# Shaping a nanobody against a Motilimonas isomerase

The target, 5-carboxymethyl-2-hydroxymuconate Delta-isomerase from Motilimonas: MPHLVLDFSEDLASTHDIPALLNAIHNTARDTGLFTPSAIKSRAKPYPFYRIGDMNESAKFLHLTVFLLKGRTDKEKYQFSQLMCRTLSELIDIPGSISVDVRDLDEEVYSKRLP

The starting binder, a nanobody (VHH): EVQLQASGGGLVQAGGSLRLSCAASGRLSIFGAVAWFRQAPGKEREFVTAIATRDNRTSYTDSVKGRFTISRDNAKNTVYLEMNSLKPEDTAVYYCATNLIVFPLSDLREDEMLYWGQGTQVTVSS

Co-folded model of the target and the binder:
Amino acid sequence: MPHLVLDFSEDLASTHDIPALLNAIHNTARDTGLFTPSAIKSRAKPYPFYRIGDMNESAKFLHLTVFLLKGRTDKEKYQFSQLMCRTLSELIDIPGSISVDVRDLDEEVYSKRLP
Amino acid sequence: EVQLQASGGGLVQAGGSLRLSCAASGRLSIFGAVAWFRQAPGKEREFVTAIATRDNRTSYTDSVKGRFTISRDNAKNTVYLEMNSLKPEDTAVYYCATNLIVFPLSDLREDEMLYWGQGTQVTVSS
């Protein structure tokens, strides 16, 4: 039941189509067949204040956090993070950082409204 | 869950030909590679061939080079294995498998594959 959360440098929105980028990562996840399509939830949040190591003011970031139910192997999670990272990198070329993290949700404490 | 469906196996005489198919429930174009492995009775499963789904690069184990051809049809979301000049030594259960990232195809190992199809039996009679 994945949540896809894209954190990004706010000023990227002035030069890039963030909704299109969000749709691309959503569709990539859908196209794997790993998840029920209706279960994928995606959102993006801008950060007006950030710093990328010791890089100058031109540096930007994109960071995708994937939350999914526990039970997949580290090998699968790593390969998924690499797929998502490549998807972002192919659509946007920025100075700075592009990264993806995959985090487990414990089904014993995870709830959602049932249809 | 990614589902792979391998089909096309059968009984064939030595020197004959077969075409195996591997159909996927996810879109193959976003995966890293699709590979065929085979397992003969009493032996470990071994790599046969792979195709990188992004650029269609291919790799073959030495014993099948020149006889087997792997290809991909994006419209049908399917990978094919054309097997020609079949030998009794090619008798095995053939499995297709896939993963999500690109590896060097020449170094592709069984433990780097994430999703496996059910096998299809190929029997080559002498």

The site spans two stretches of the target: a helix and loop around D31, T32, G33 and L34, and a helix bearing K75, E76, Q79, F80, Q82, L83 and R86. The nanobody's CDR1 loop starts against the first stretch, and its CDR3 lies mainly along the second. Residues are numbered sequentially along each chain, not by an antibody scheme. All structures and binding effects here are computed, not measured.

## CDR1 and the surface around target T32

Design 1 introduces F31H in CDR1 and R109K in CDR3, and the pair is expected to help. Binder F31 rests only against target T32. The smaller, polar H31 also meets target T28, D31 and L83, and hydrogen-bonds to the T28 backbone. The pose shifts: binder R27 moves from target D31 to G33 and F35, and binder S29 replaces I30 against target T32. Position 109 makes no lasting contact with either side chain, so histidine is the likelier contributor, though it is not tested alone. This design becomes the current lead.

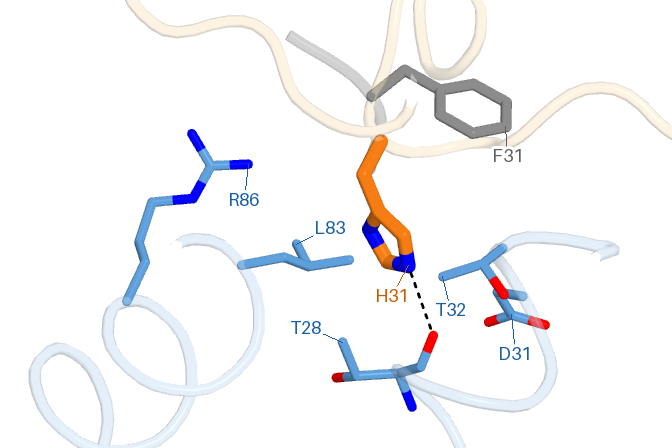
F31H beside target T28, D31, T32, L83 and R86, with the old side chain gray, the new one orange and target residues blue. Throughout, dashed lines are the polar contacts of just the one model drawn; the text follows the consensus of the predictions, so the two can differ.

## CDR3 at target Q79 and F80

Design 2 applies N99Y and L100Y to the current lead and is expected to hurt badly. Binder L100 normally nestles among target L34, E76, Q79 and F80, with its backbone hydrogen-bonded to Q79, while binder N99 only grazes Q79. Adjacent tyrosines may be too bulky here, but the variant cannot be placed reliably, so its contacts are unknown.

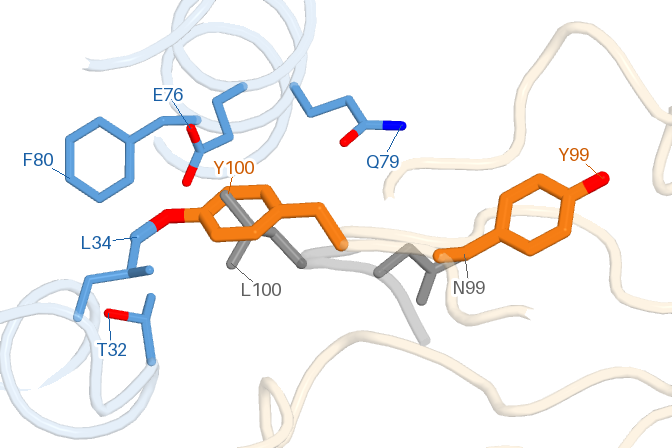
L100Y and N99Y with target T32, L34, E76, Q79 and F80.

In design 3, L28V, L100V and Y115D are expected to hurt severely. No dependable complex emerges. Valine may be too short to fill the space of binder L100, and aspartate puts a negative charge where binder Y115 hydrogen-bonds to the acidic target E76. Binder L28 has only glancing contact with target D31 and T32 to lose.

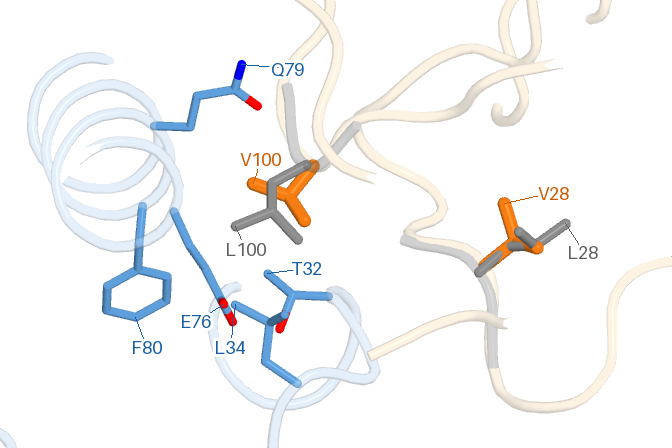
L100V and L28V with target T32, L34, E76, Q79 and F80.

Design 4 combines R27K, L100F and F103L, which are expected to hurt greatly. Binder F100 keeps the leucine's contacts, so the visible losses lie elsewhere. Binder K27 still touches target G33 but gives up P37 and the hydrogen bond to the F35 backbone. Binder L103 loses the phenylalanine's contact with target R86, and binder H31 loses its bond to target T28 and its contact with T32.

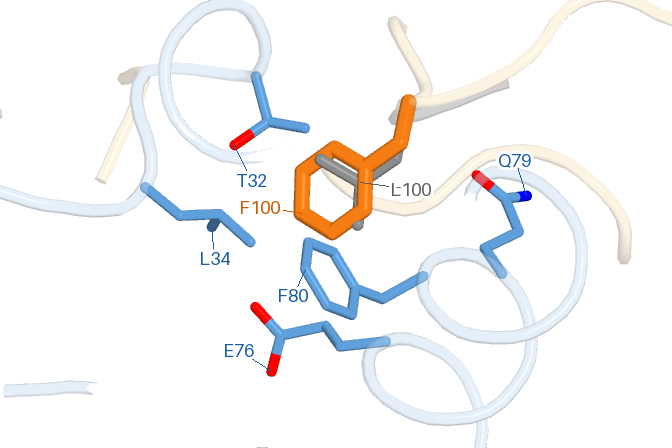
L100F among target T32, L34, E76, Q79 and F80.

## Along the target helix from K75 to R86

The substitutions of design 5, I101R and L114G, are expected to hurt sharply. In the current lead, binder I101 lies against target Q79, Q82, L83 and R86, and binder L114 covers target K75, E76 and Q79. The variant's position is uncertain. Plausibly, the new arginine is repelled by target R86, while glycine removes a packing side chain and loosens the loop.

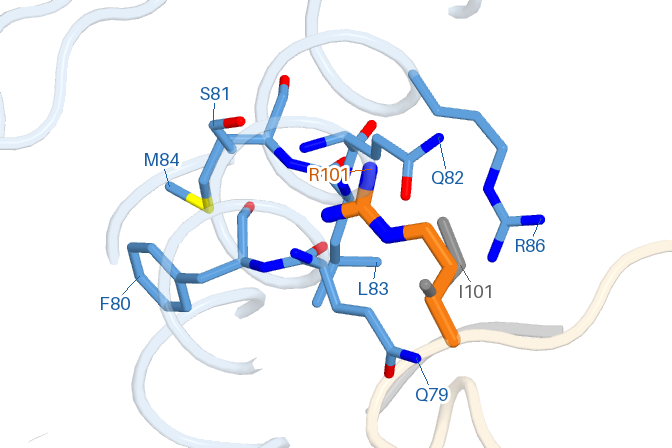
I101R, laid onto the earlier design's pose, near target Q79, Q82, L83 and R86.

Design 6 carries A52L and T53I in CDR2 with I101A in CDR3, and together they are expected to help. Neither CDR2 position holds a contact with the target, before or after. Binder A101 retains side-chain contact only with target L83, but its backbone now hydrogen-bonds to Q79, and binder F103 gains contact with target Q82. A small side chain may let the loop settle closer to the helix, although an indirect effect of CDR2 remains possible. All three substitutions join the current lead.

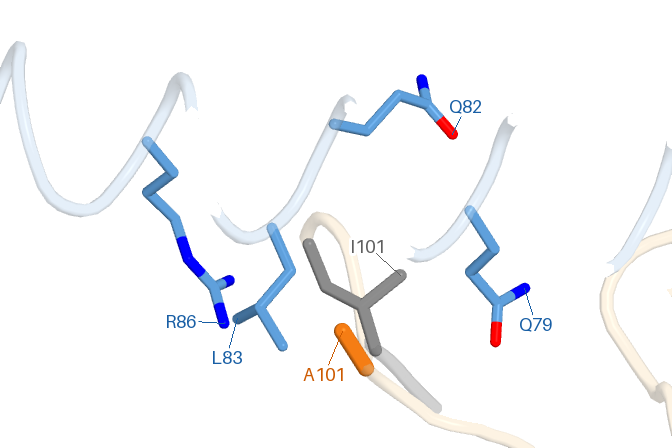
I101A facing target Q79, Q82, L83 and R86.

With S29L and L114I, design 7 is expected to hurt considerably. Binder I114 meets the same target residues as leucine, so the contacts reveal no penalty there. In CDR1, binder L29 loses the serine's contact with target T32, and binder I30 loses its backbone bond to target D31. Binder R27 leaves target G33 and F35 for a salt bridge with D31, close to the like charge of target R30. This rearrangement suggests that position 29 suits a small residue.

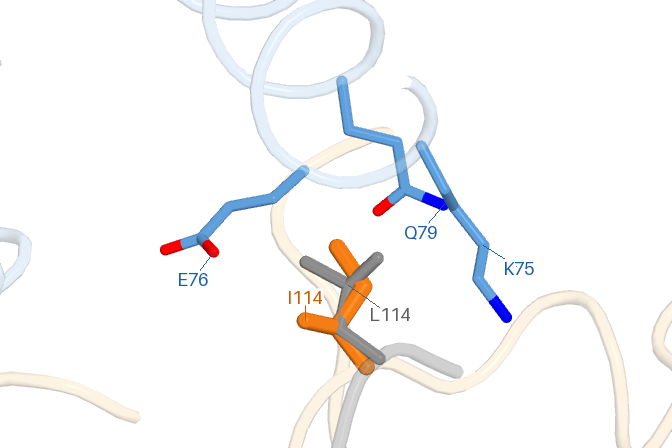
L114I against target K75, E76 and Q79.

Design 8 makes S29T, F103L and L114V, a set expected to hurt heavily. It yields no trustworthy pose. Each replaced residue touches the target in the current lead: binder S29 at T32, binder F103 at Q82, L83 and R86, and binder L114 at K75, E76 and Q79. The smaller leucine and valine may cover the helix less well.

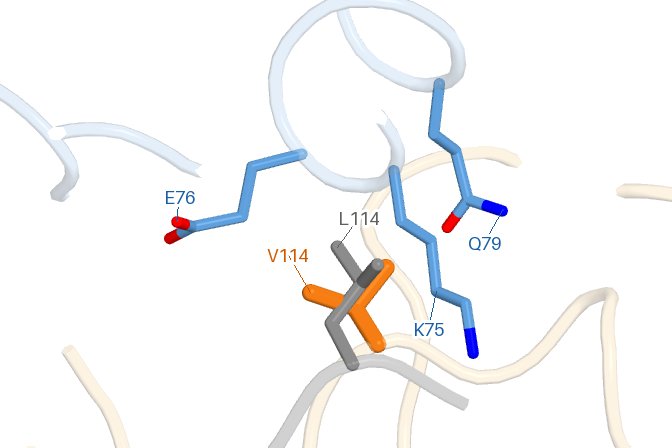
L114V with target K75, E76 and Q79.

N99M, P104S and M113L, all in CDR3, make up design 9 and are expected to help. Where binder N99 only brushes target Q79, the longer, flexible methionine lies against it. Binder L113 preserves the hydrogen bond to target K75, which uses the binder's backbone, and position 104 has no stable contact before or after. Better packing at Q79 is a reasonable inference, but the other changes could affect loop shape. The current lead takes on all three.

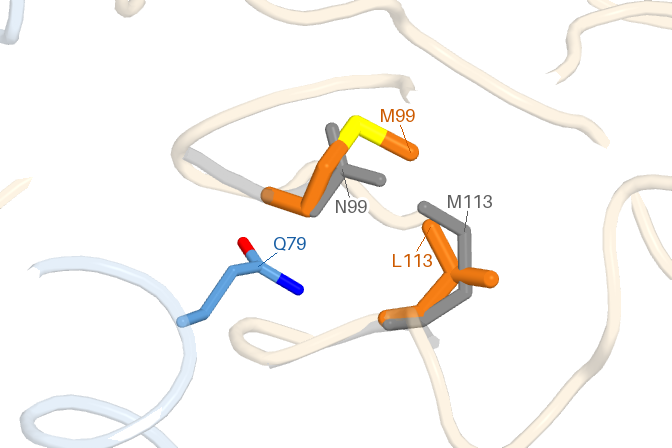
M113L and N99M with target Q79.

Design 10 pairs D111E with L114R and is expected to hurt substantially. Binder R114 forms a salt bridge with target E76 but gives up the leucine's packing across K75, E76 and Q79. Binder E111 loses the backbone bond to target K75, and binder M99 and A101 lose their packing and hydrogen bond, respectively, at target Q79. A new charge pair appears to be poor compensation for this close fit.

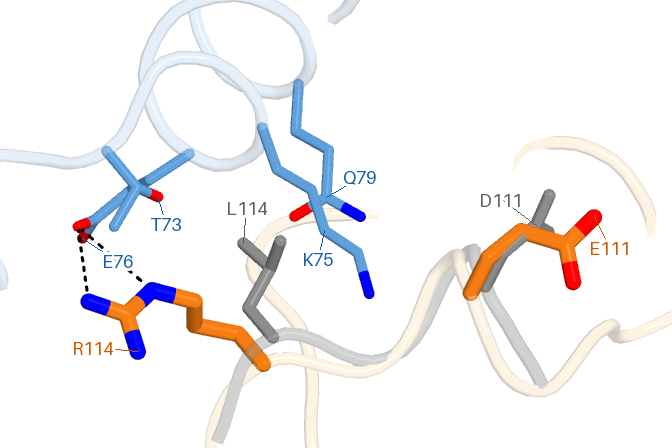
L114R and D111E near target T73, K75, E76 and Q79.

## CDR1 and CDR3 around target D31 and L83

In design 11, the combination of S29N, I30M and F103E is expected to hurt badly. Binder N29 barely reaches target T32, binder M30 loses both the packing and the backbone bond at target D31, and binder H31 lets go of target T28. Glutamate at 103 might seem a good partner for target R86, yet it only skims Q82 and R86. The broad phenyl ring probably suits this surface better. A salt bridge appears between binder R54 and target E90 without rescuing the design.

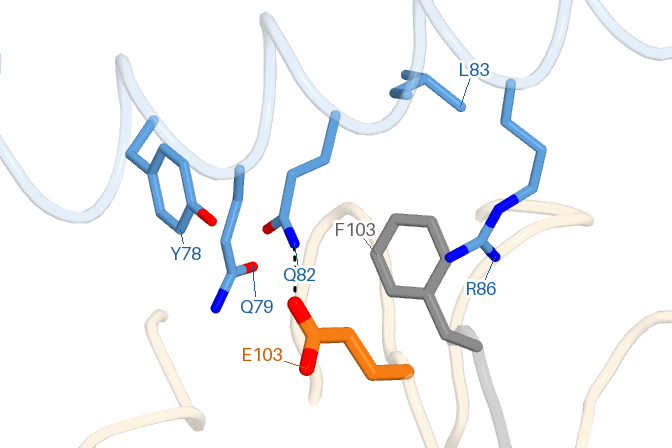
F103E beside target Y78, Q79, Q82, L83 and R86.

Design 12 combines the reversion H31F with M99L and E112D, and it is expected to hurt. Binder L99 still lies against target Q79, and binder D112 keeps its backbone bond to that residue. Binder F31, however, touches only target T32, losing D31, L83 and the bond to T28. The pose shifts, and binder E1 and R27 regain backbone bonds seen at the start. This mirrors design 1 and strengthens the inference that histidine helps position CDR1.

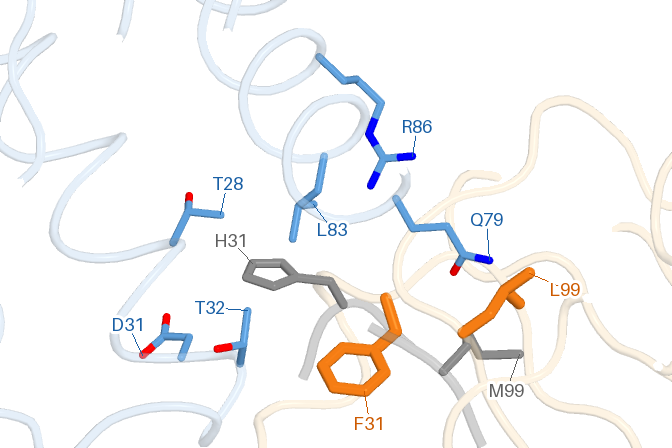
H31F and M99L with target T28, D31, T32, Q79, L83 and R86.

## The base of CDR3 at target E76

M99Q, L114N and Y115R give design 13, where they are expected to hurt greatly. Binder N114 hydrogen-bonds to target Q79 and binder R115 forms a salt bridge with target E76, but both lose their predecessors' packing. Binder Q99 scarcely reaches target Q79, and the backbone bonds from binder L100 and A101 to target Q79, and from binder V102 to target R86, disappear. Polar groups must shed water to pair up, which may make them poor replacements for nonpolar contact here.

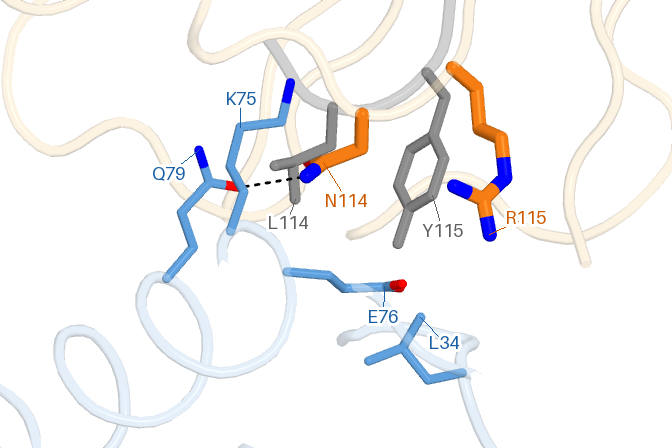
L114N and Y115R near target L34, K75, E76 and Q79.

Design 14 brings together S29N, L113I and Y115H, and is expected to hurt severely. With no reliable model of the complex, the reasons are tentative. Asparagine may crowd the spot where binder S29 meets target T32, and histidine may not reach target E76 as tyrosine does. Isoleucine branches close to the main chain and could disturb the backbone bond from binder position 113 to target K75.

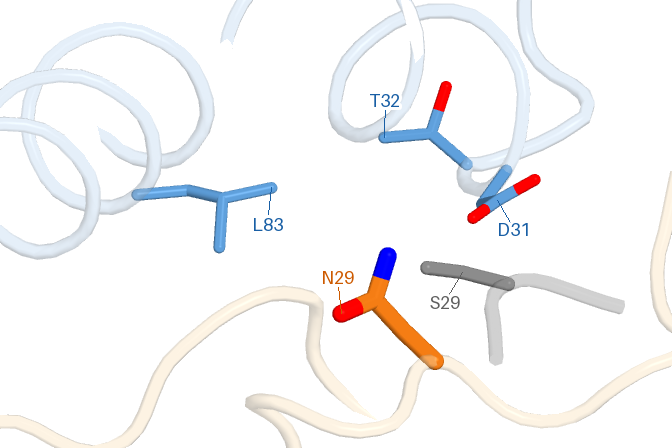
S29N with target D31, T32 and L83.

For design 15, V102P, E112Q and Y115R are expected to hurt by a wide margin. Its placement is also unresolved. The current lead uses the backbones of binder V102 and E112 to bond with target R86 and Q79, respectively. Proline restricts backbone geometry and may disrupt the first bond, while arginine removes the aromatic ring that rests on target E76.

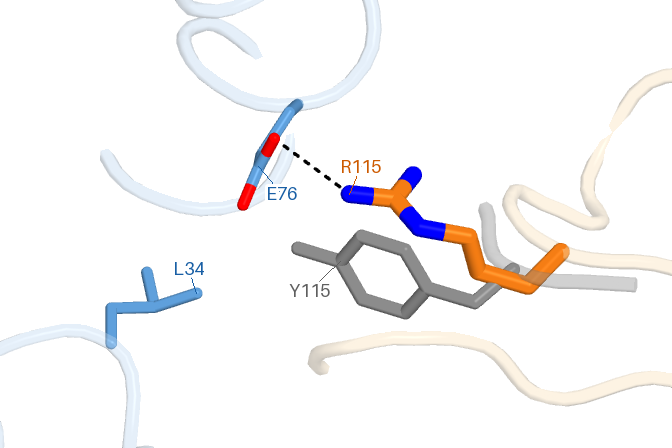
Y115R with target L34 and E76.

Design 16 makes L28M and Y115N, which are expected to hurt strongly. Binder position 28 stays at the fringe of the interface, lightly touching target T32. The short N115 loses both the tyrosine's hydrogen bond and its packing with target E76, and binder M99 and A101 lose their hold on target Q79. Tyrosine may therefore help seat the rest of CDR3.

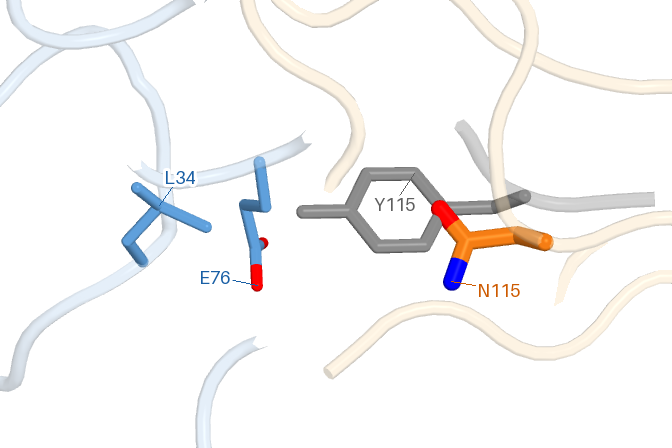
Y115N beside target L34 and E76.

## The interface as a whole

Design 9 is the best overall and is predicted to bind far better than the start. It carries F31H, A52L, T53I, N99M, I101A, P104S, R109K and M113L, and its interface is modelled with confidence.

Its sequence: EVQLQASGGGLVQAGGSLRLSCAASGRLSIHGAVAWFRQAPGKEREFVTAILIRDNRTSYTDSVKGRFTISRDNAKNTVYLEMNSLKPEDTAVYYCATMLAVFSLSDLKEDELLYWGQGTQVTVSS

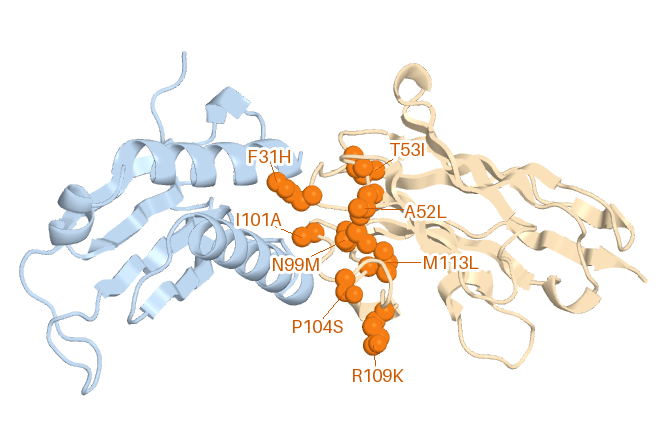
The whole final complex, with the target pale blue, the binder pale orange and side chains that differ from the start as orange spheres.

The predictions favor a binder that lays nonpolar side chains along the target helix while its CDR3 backbone hydrogen-bonds to target K75, Q79 and R86. On the binder, that means leucine at 100 and 114, phenylalanine at 103, a packing residue such as methionine at 99, a small alanine at 101, and tyrosine at 115 to engage target E76. In CDR1, they favor histidine at 31 for the target T28 backbone, supported by binder R27, a small S29 and I30.

Because every design changes several residues, these preferences remain inferences. The predictions argue against resizing binder L100, enlarging S29, or replacing F103, L114 or Y115, even when the replacement offers a new salt bridge or hydrogen bond.